The starting design is a helical minibinder of 94 residues, set against an antibiotic biosynthesis monooxygenase from unclassified Chloroflexota. All structures and binding outcomes here are computed predictions, not experimental measurements.

Target sequence: MITLTAKLTAAEGKADAMQAALVKMIAEVQAKEPGVMQYALHSVEGQPGVFFFYEQYADDAAFAAHRTTDHMKAFGAALGDLMDGRMELTRLNYIDGVKR

Starting binder sequence: MSSLERLREKLRESLEVYGPGSPELLRELEEAMREVEDEDLSAEEFAEEFLERLVEKVSLKDALGFMVYAETQIEDEYQDASERVRRRYRRFLR

Backbone model:
């Protein structure tokens, strides 16, 4: 299980367009990538235009496949003029959590 | 493998994934890469020089799209170079 977070910041005036592009990406992942176990988009309270993904992949192969899909390329193309600063990616190692 | 060699390899891999949807873009990306390969540069300097050449060869929108795509693939020195180039040129999108 590969777990990571991604923080993305929209350029001034681009937050709505960026949200639409991110939601479109989610739809593609849902339809085409069964190895993506979680791909959850959030806005960040108090930070307009800042978006946060919580992501989980079944294994290394699922993660590698995600990075080379047609919709990943389209995602890059769509965000090229929408994103401010760099995408902040953090790889996580699970320790423990609440089980319900 | 040196950090420069690793960066070159990752950029080549990114070109091969991103470029096939546009033969013209792939050609220009490969040309930009080749033009910088002969220079004695650090990994970060190589990335920035490559991206500057790319901005000269393709539309700004296409260059920025590749830059964001490659940021999903490549870490560290590339990220800093890419952010710097994107900030430099963003005001010209209007």
């Amino acid at each position: 299980m590969i777990t990571l977070t991604a923080k993305l910041t929209a350029a001034e005036g681009k937050a709505d367009a960026m949200q639409a592009a991110l939601v479109k990406m989610i739809a593609e992942v849902q339809a085409k990538e069964p190895g993506v176990m979680q791909y959850a988009l959030h806005s960040v309270e108090g930070q307009p235009g800042v978006f946060f993904f919580y992501e989980q992949y079944a294994d290394d192969a699922a993660f590698a496949a995600h990075r080379t899909t047609d919709h990943m390329k389209a995602f890059g193309a769509a965000l090229g003029d929408l994103m401010d600063g760099r995408m902040e990616l953090t790889r996580l190692n699970y320790i423990d959590g609440v089980k319900r | 493998m040196s950090s420069l060699e690793r960066l070159r390899e990752k950029l080549r891999e990114s070109l091969e994934v991103y470029g096939p949807g546009s033969p013209e873009l792939l050609r220009e990306l490969e040309e930009a890469m080749r033009e910088v390969e002969d220079e004695d540069l650090s990994a970060e300097e190589f990335a920035e020089e490559f991206l500057e050449r790319l901005v000269e060869k393709v539309s700004l929108k296409d260059a920025l799209g590749f830059m964001v795509y490659a940021e999903t693939q490549i870490e560290d020195e590339y990220q800093d170079a890419s952010e710097r180039v994107r900030r430099r040129y963003r005001r010209f999108l209007r």

The binder's fourth helix lies along a helical stretch of the target, where binder Leu64, Val68, Tyr69, Thr72 and Gln73 meet a surface that includes target Arg67, Met72, Gly76 and Gly80. The fifth helix follows the target loop from Asp81 to Met87, forming salt bridges with its Asp84 and Arg86. From the first helix, binder Val17 and Tyr18 reach target Lys73. Each variant is built on, and compared with, the best design so far, called the template. Substitutions always refer to the binder.

## Variant 1: lysine at 69

The substitution p.Tyr69Lys is predicted to be severely damaging. In the template, this fourth-helix tyrosine rests against target Met72 and Lys73 and hydrogen-bonds to the backbone of target Arg67. With lysine, the binder cannot be placed reliably. Probably the ring's packing is missed, and a positive charge beside target Lys73 may add to the cost.

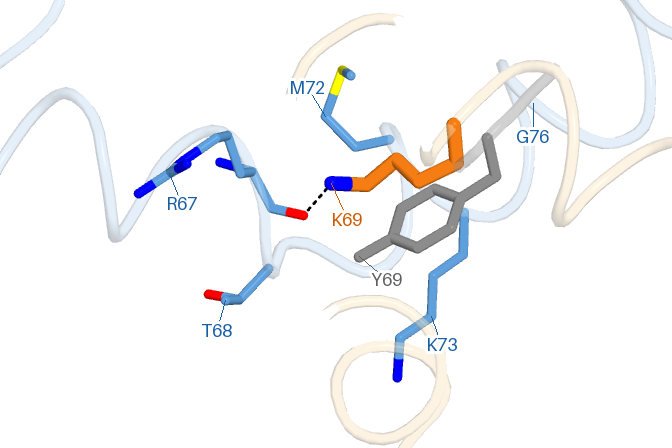
The p.Tyr69Lys site, with the old side chain gray, the new one orange, and target residues including Arg67, Met72 and Lys73 blue. These views use one predicted model apiece and draw its polar contacts as dashes; a bond that most other predictions lack is treated as absent in the text.

## Variant 2: tyrosine at 90

In the fifth helix, p.Arg90Tyr is predicted to be harmless. Arginine forms a salt bridge with target Asp84. Tyrosine gives that up, but lies against target Met83 and Asp84 and hydrogen-bonds to the Met83 backbone. The new contacts seem to offset the lost one, and with no net gain the template keeps arginine.

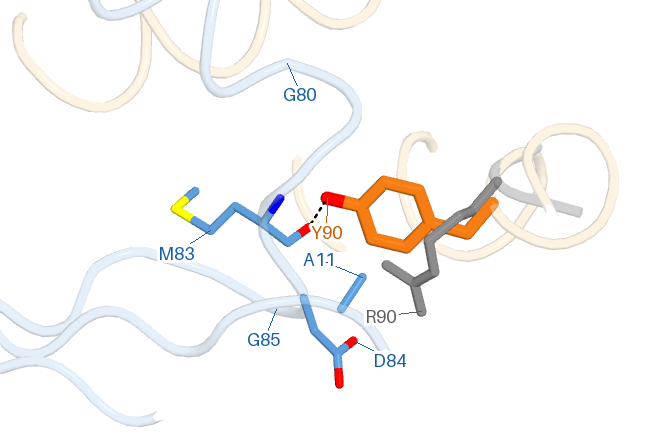
The p.Arg90Tyr site with target Met83, Asp84 and Gly85.

## Variant 3: glutamate at 90

At the same position, p.Arg90Glu scores below the template. The salt bridge gives way to a negative charge near target Asp84, and binder Arg86 loses its hydrogen bond to the target Met83 backbone, although binder Glu71 gains contact with target Arg86. Read alongside the tyrosine result, this suggests that repulsion matters more here than the missing positive charge.

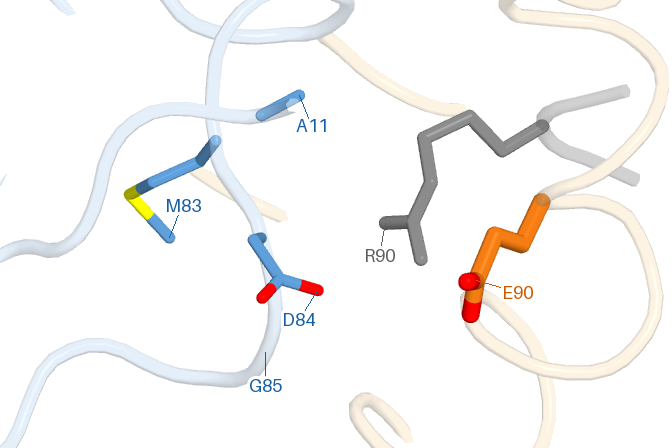
The p.Arg90Glu site with target Ala11, Met83 and Asp84.

## Variant 4: leucine at 65

Predicted binding is far weaker with p.Gly65Leu. This fourth-helix glycine only grazes target Gly76, Ala77 and Gly80, and the leucine variant yields no trustworthy arrangement of the complex. The two helices probably approach too closely to admit a bulky side chain. A residue with little contact can still matter by being small.

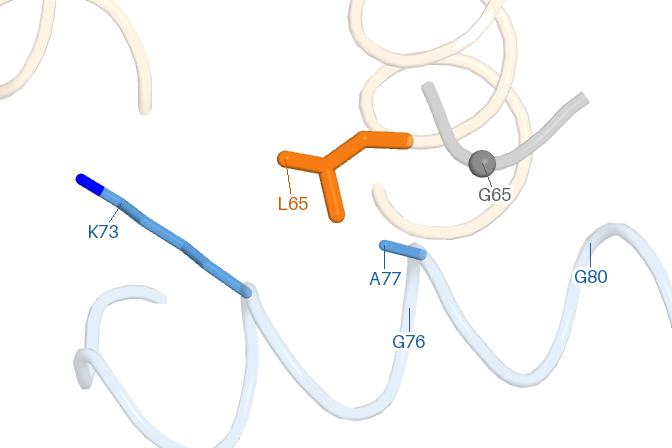
A view of p.Gly65Leu with target Gly76, Ala77 and Gly80.

## Variant 5: isoleucine at 93

The substitution p.Leu93Ile is predicted to be tolerated, without benefit. In the loop at the binder's C-terminal end, either side chain leans on target Asp81, so this contact appears indifferent to where the chain branches. Leucine stays.

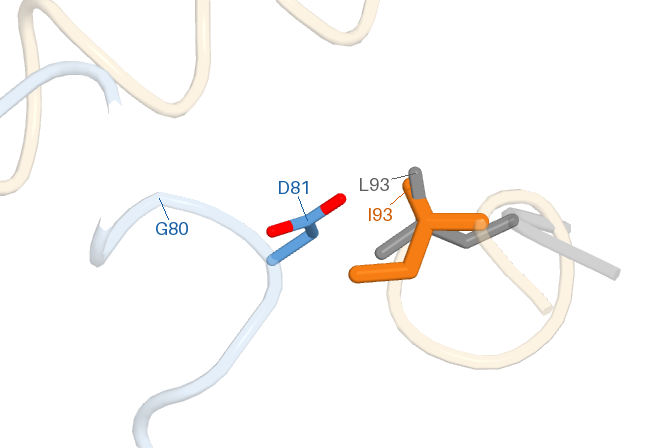
The p.Leu93Ile site with target Gly80 and Asp81.

## Variant 6: asparagine at 79

The p.Gln79Asn variant scores about level with the template and is not kept. From the fifth helix, glutamine lies against target Arg86, whereas the shorter asparagine scarcely reaches target Arg86 and Met87. The original contact seems to contribute little.

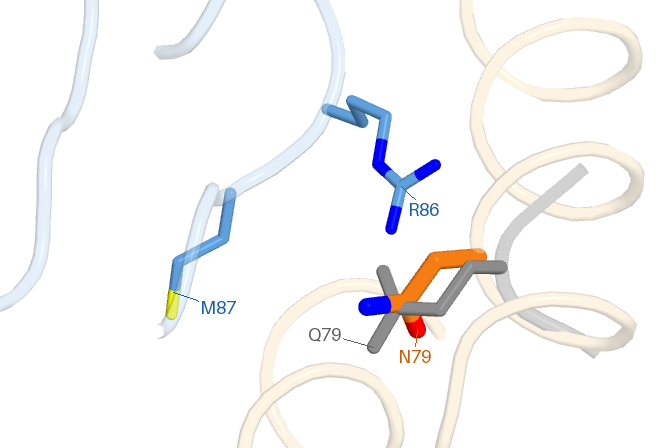
A view of p.Gln79Asn with target Arg86 and Met87.

## Variant 7: methionine at 71

In the fourth helix, p.Glu71Met is computed to be highly unfavorable. Glutamate makes only glancing contact with target Met83, Arg86, Met87 and Leu89. Methionine might seem suited to such largely hydrophobic neighbors, yet the binder's placement becomes uncertain. The contacts do not explain so large a loss.

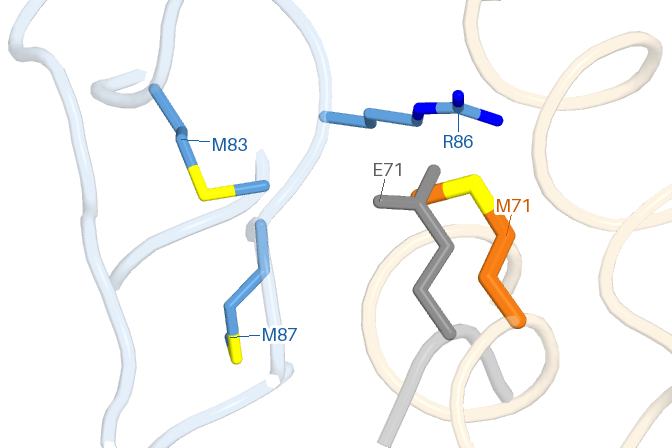
The p.Glu71Met variant laid onto the template's pose, with target Met83, Arg86 and Met87.

## Variant 8: glutamine at 69, aspartate at 71

Together, p.Tyr69Gln and p.Glu71Asp are predicted to be very harmful, leaving no dependable model of the complex. The first removes the ring that meets target Met72 and Lys73, and the second shortens a side chain at the edge of the target loop. Losing the tyrosine could be enough, given variant 1, but the two effects cannot be separated.

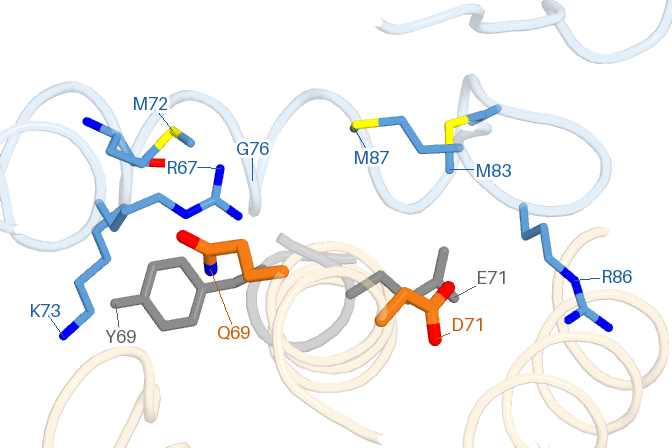
The p.Tyr69Gln and p.Glu71Asp sites with target Met72, Lys73, Arg86 and Met87.

## Variant 9: lysine at 71

The charge reversal p.Glu71Lys is predicted to be tolerated. Where glutamate hardly engages the target, lysine lies along its Met83 and Met87 and hydrogen-bonds to its Gly85 backbone. Nearby, binder Gln79 gains a hydrogen bond to the target Met87 backbone, but binder Arg86 loses its bond to target Gly85, binder Val68 leaves target Met83, and binder Glu83 sits near the like charge of target Asp84. Gains and losses apparently cancel, and the template keeps glutamate.

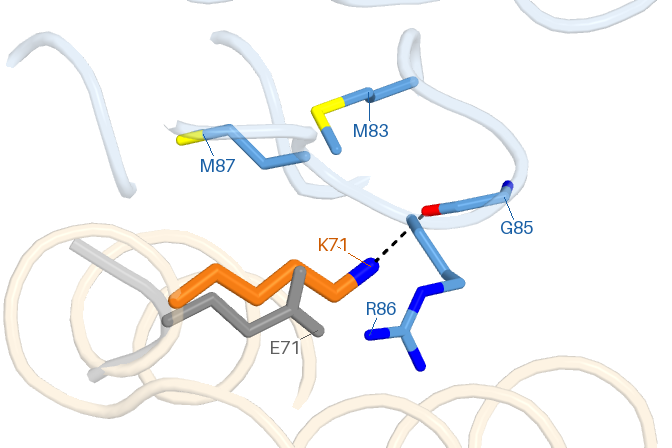
The p.Glu71Lys site with target Met83, Gly85 and Met87.

## Variant 10: tyrosine at 64

With p.Leu64Tyr, predicted binding is essentially unchanged. Both side chains cover target Gly80 from the fourth helix, so there appears to be room for a ring. Binder Gln79 gains a hydrogen bond to target Arg86, while binder Val17 loses its backbone bond to target Lys73 and binder Val68 loses contact with target Gly76. Tyrosine is not carried forward.

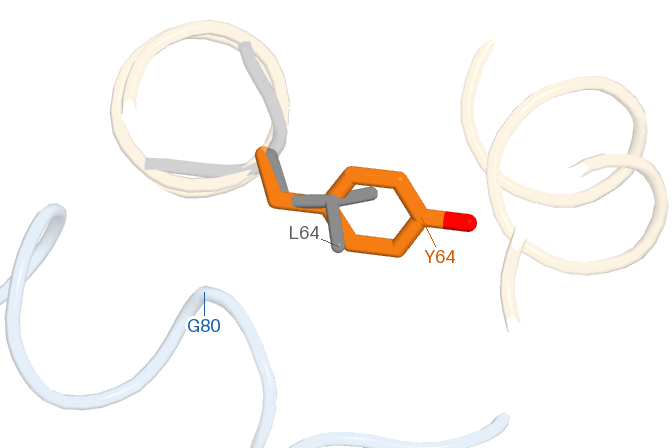
A view of p.Leu64Tyr with target Gly80.

## Variant 11: alanine at 68, glutamate at 79

The pair p.Val68Ala and p.Gln79Glu scores far below the template, and no reliable binding arrangement emerges. Binder Val68, in the fourth helix, nestles among target Gly76, Leu79, Gly80 and Met83, a nonpolar patch that alanine would fill poorly. Binder Gln79 touches target Arg86 and has already accepted asparagine. The valine is therefore the likelier cause, although neither substitution is tested alone.

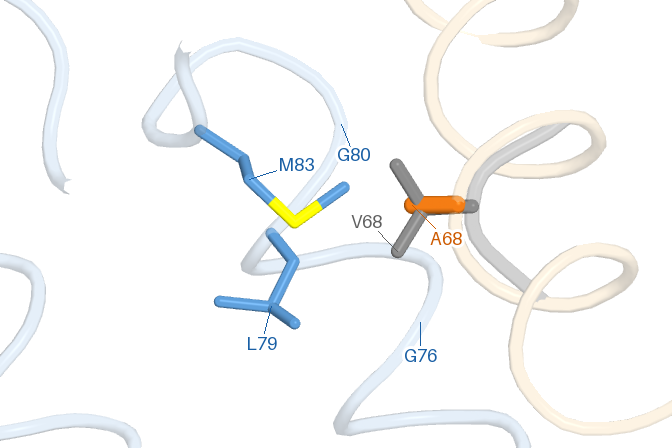
The p.Val68Ala site with target Gly76, Leu79, Gly80 and Met83.

## Variant 12: glutamate at 80

In the fifth helix, p.Asp80Glu is predicted to be harmless, though no improvement. Aspartate forms a salt bridge with target Arg86, which the longer glutamate only brushes. This pairing may be worth little, as is common when water competes for the charges. Aspartate remains.

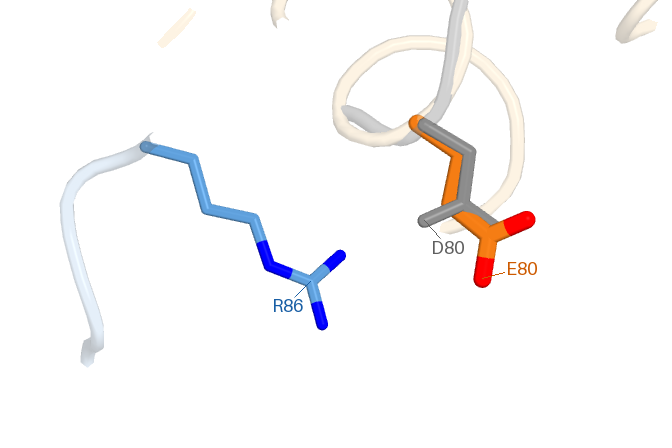
A view of p.Asp80Glu with target Arg86.

## Variant 13: tyrosine at 17

The first-helix substitution p.Val17Tyr is computed to be neutral and is not adopted. Valine touches target Thr68 and Lys73, and its backbone hydrogen-bonds to that lysine. Tyrosine retains only the Thr68 contact, which suggests that the interface does not depend on valine's particular fit.

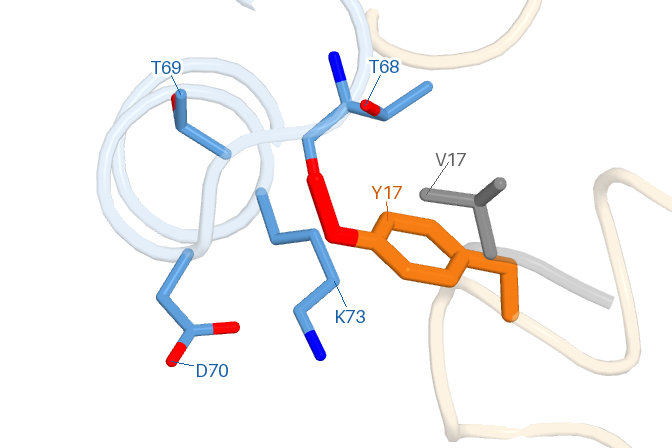
The p.Val17Tyr site with target Thr68, Asp70 and Lys73.

## Variant 14: lysine at 18

One residue along, p.Tyr18Lys makes predicted binding weaker. Tyrosine rests on target Lys73, whereas the new lysine contacts target Ala77 instead. An aromatic ring can lie along the hydrocarbon part of a lysine side chain, and a second positive charge is plausibly a poorer partner. The starting design remains the template.

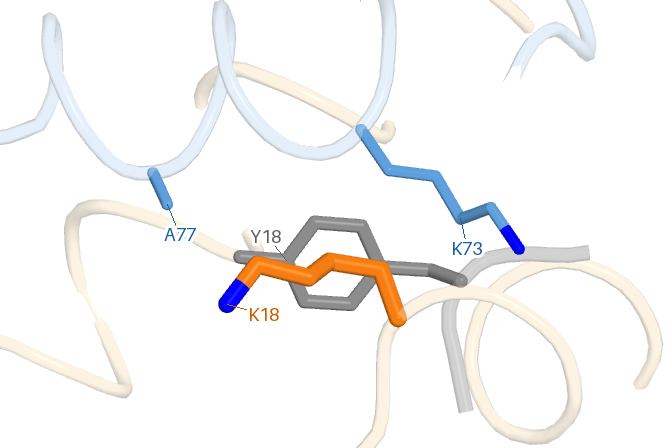
A view of p.Tyr18Lys with target Lys73 and Ala77.

## Variant 15: asparagine at 17, alanine at 83

The combination of p.Val17Asn and p.Glu83Ala is predicted to be advantageous. Asparagine gives up valine's packing against target Thr68 and Lys73 but keeps the backbone hydrogen bond to that lysine. In the fifth helix, alanine meets target Gly85 and Arg86 as glutamate does, and binder Gln79 gains a hydrogen bond to target Arg86.

Alanine favors helix formation and removes a negative charge from the neighborhood of target Asp84, while asparagine may suit a partly exposed site. Either could help, and neither can be credited alone. Both enter the template.

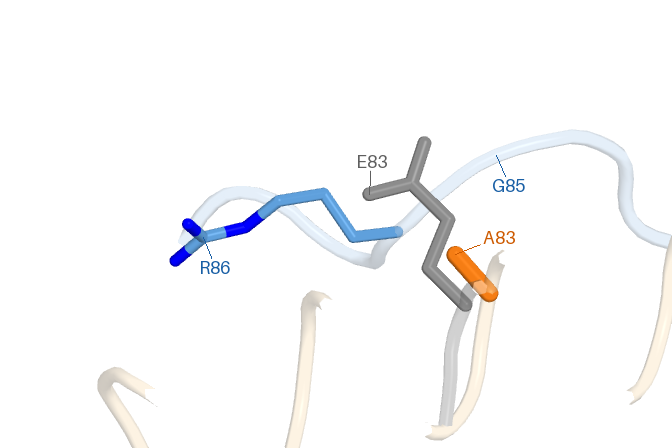
The p.Glu83Ala site with target Gly85 and Arg86.

## Variant 16: phenylalanine at 64

The p.Leu64Phe variant scores above the new template and replaces it. Like leucine, phenylalanine sits on target Gly80, where the absence of a side chain exposes backbone that a flat ring may cover well. The salt bridge from binder Lys61 to target Asp81, seen in the starting design, returns, and binder Glu71 settles against target Arg86 and Met87. Binder Arg90 loses its contact with target Ala11 and its salt bridge with target Asp84.

A ring alone cannot be the whole explanation, since tyrosine brings no gain in variant 10. Its hydroxyl group, or the different template, may account for the contrast.

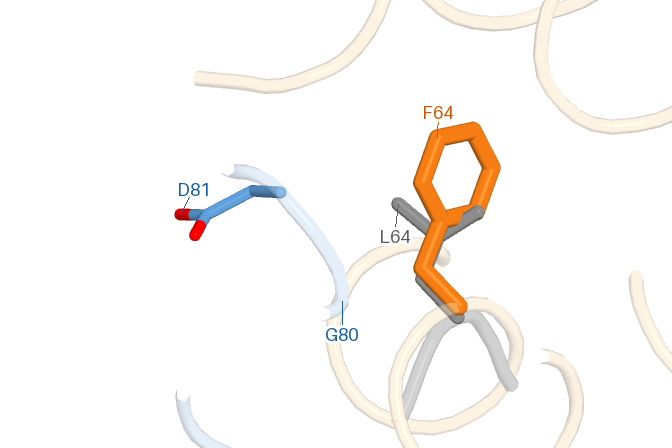
A view of p.Leu64Phe with target Gly80 and Asp81.

## Variant 17: glutamate at 20

The substitution p.Pro20Glu is predicted to be helpful and is carried forward. Proline, in the loop after the first helix, has no consistent contact with the target. Glutamate forms a salt bridge with target Lys73, already held by binder Asn17, Tyr18 and Tyr69. The gain probably comes from giving this lysine a complementary charge without displacing its other partners.

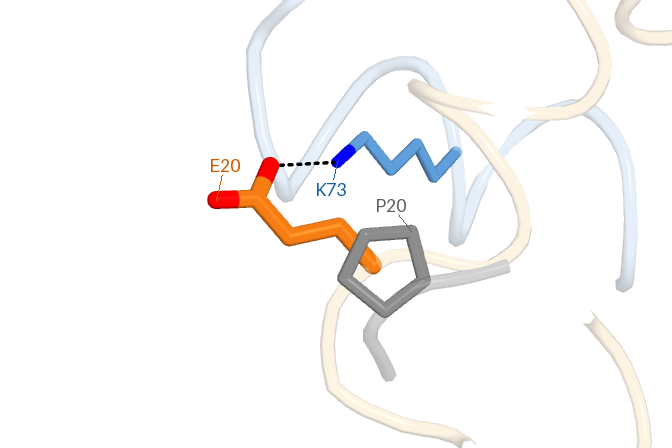
The p.Pro20Glu site with target Lys73.

## Variant 18: proline at 71

Predicted binding is much weaker with p.Glu71Pro, which is discarded. In this template, glutamate lies against target Arg86 and Met87 and hydrogen-bonds to the Met87 backbone, whereas proline merely skims target Leu89. Losses spread along the fourth helix: binder Lys61 parts from target Asp81, binder Val68 from target Gly80, and binder Thr72 from target Met87. Proline lacks the amide hydrogen needed for helical bonding, so distortion of the helix is a likely cause.

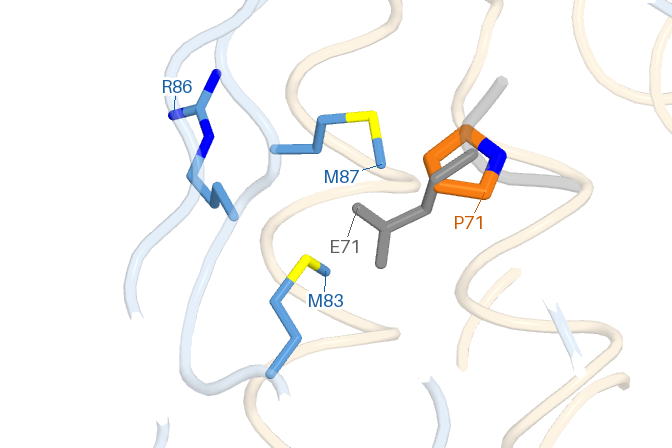
A view of p.Glu71Pro with target Met83, Arg86 and Met87.

## The resulting design

The best design is variant 17, which carries p.Val17Asn, p.Pro20Glu, p.Leu64Phe and p.Glu83Ala. It scores far above the starting design, and its interface is predicted with confidence.

Final binder sequence: MSSLERLREKLRESLENYGEGSPELLRELEEAMREVEDEDLSAEEFAEEFLERLVEKVSLKDAFGFMVYAETQIEDEYQDASARVRRRYRRFLR

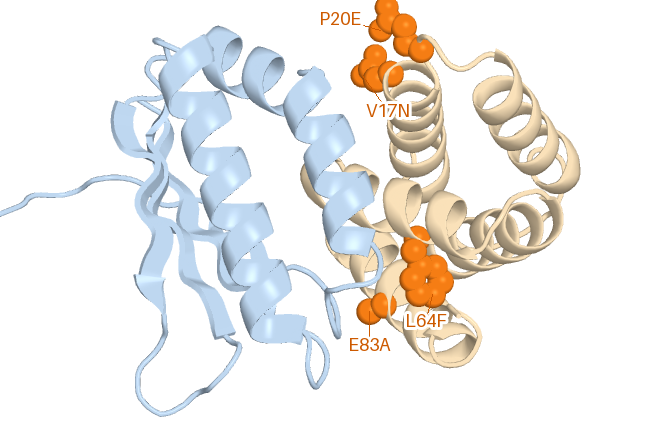
The whole final complex, with the target pale blue, the binder pale orange, and side chains that differ from the start as orange spheres.

Against this target, the predictions favor a closely fitted fourth helix. On the binder, that means phenylalanine at 64 over target Gly80, glycine at 65 where space appears tight, and tyrosine at 69 against target Met72 and Lys73. A hydrophobic side chain such as valine at 68 probably matters too, although the evidence comes from a double substitution. Binder position 71 accepts glutamate or lysine, both long and charged.

Around this core, the predictions favor surrounding target Lys73 with an aromatic ring at binder position 18 and a negative charge at 20. Asparagine at binder position 17 and alanine at 83 are favored as a pair. Binder positions 79, 80 and 93 tolerate conservative changes, and 90 takes arginine or tyrosine.

The binder changes to avoid, by these predictions, are bulk at 65, loss of the ring at 69, lysine at 18, methionine or proline at 71, and a negative charge at 90 facing target Asp84.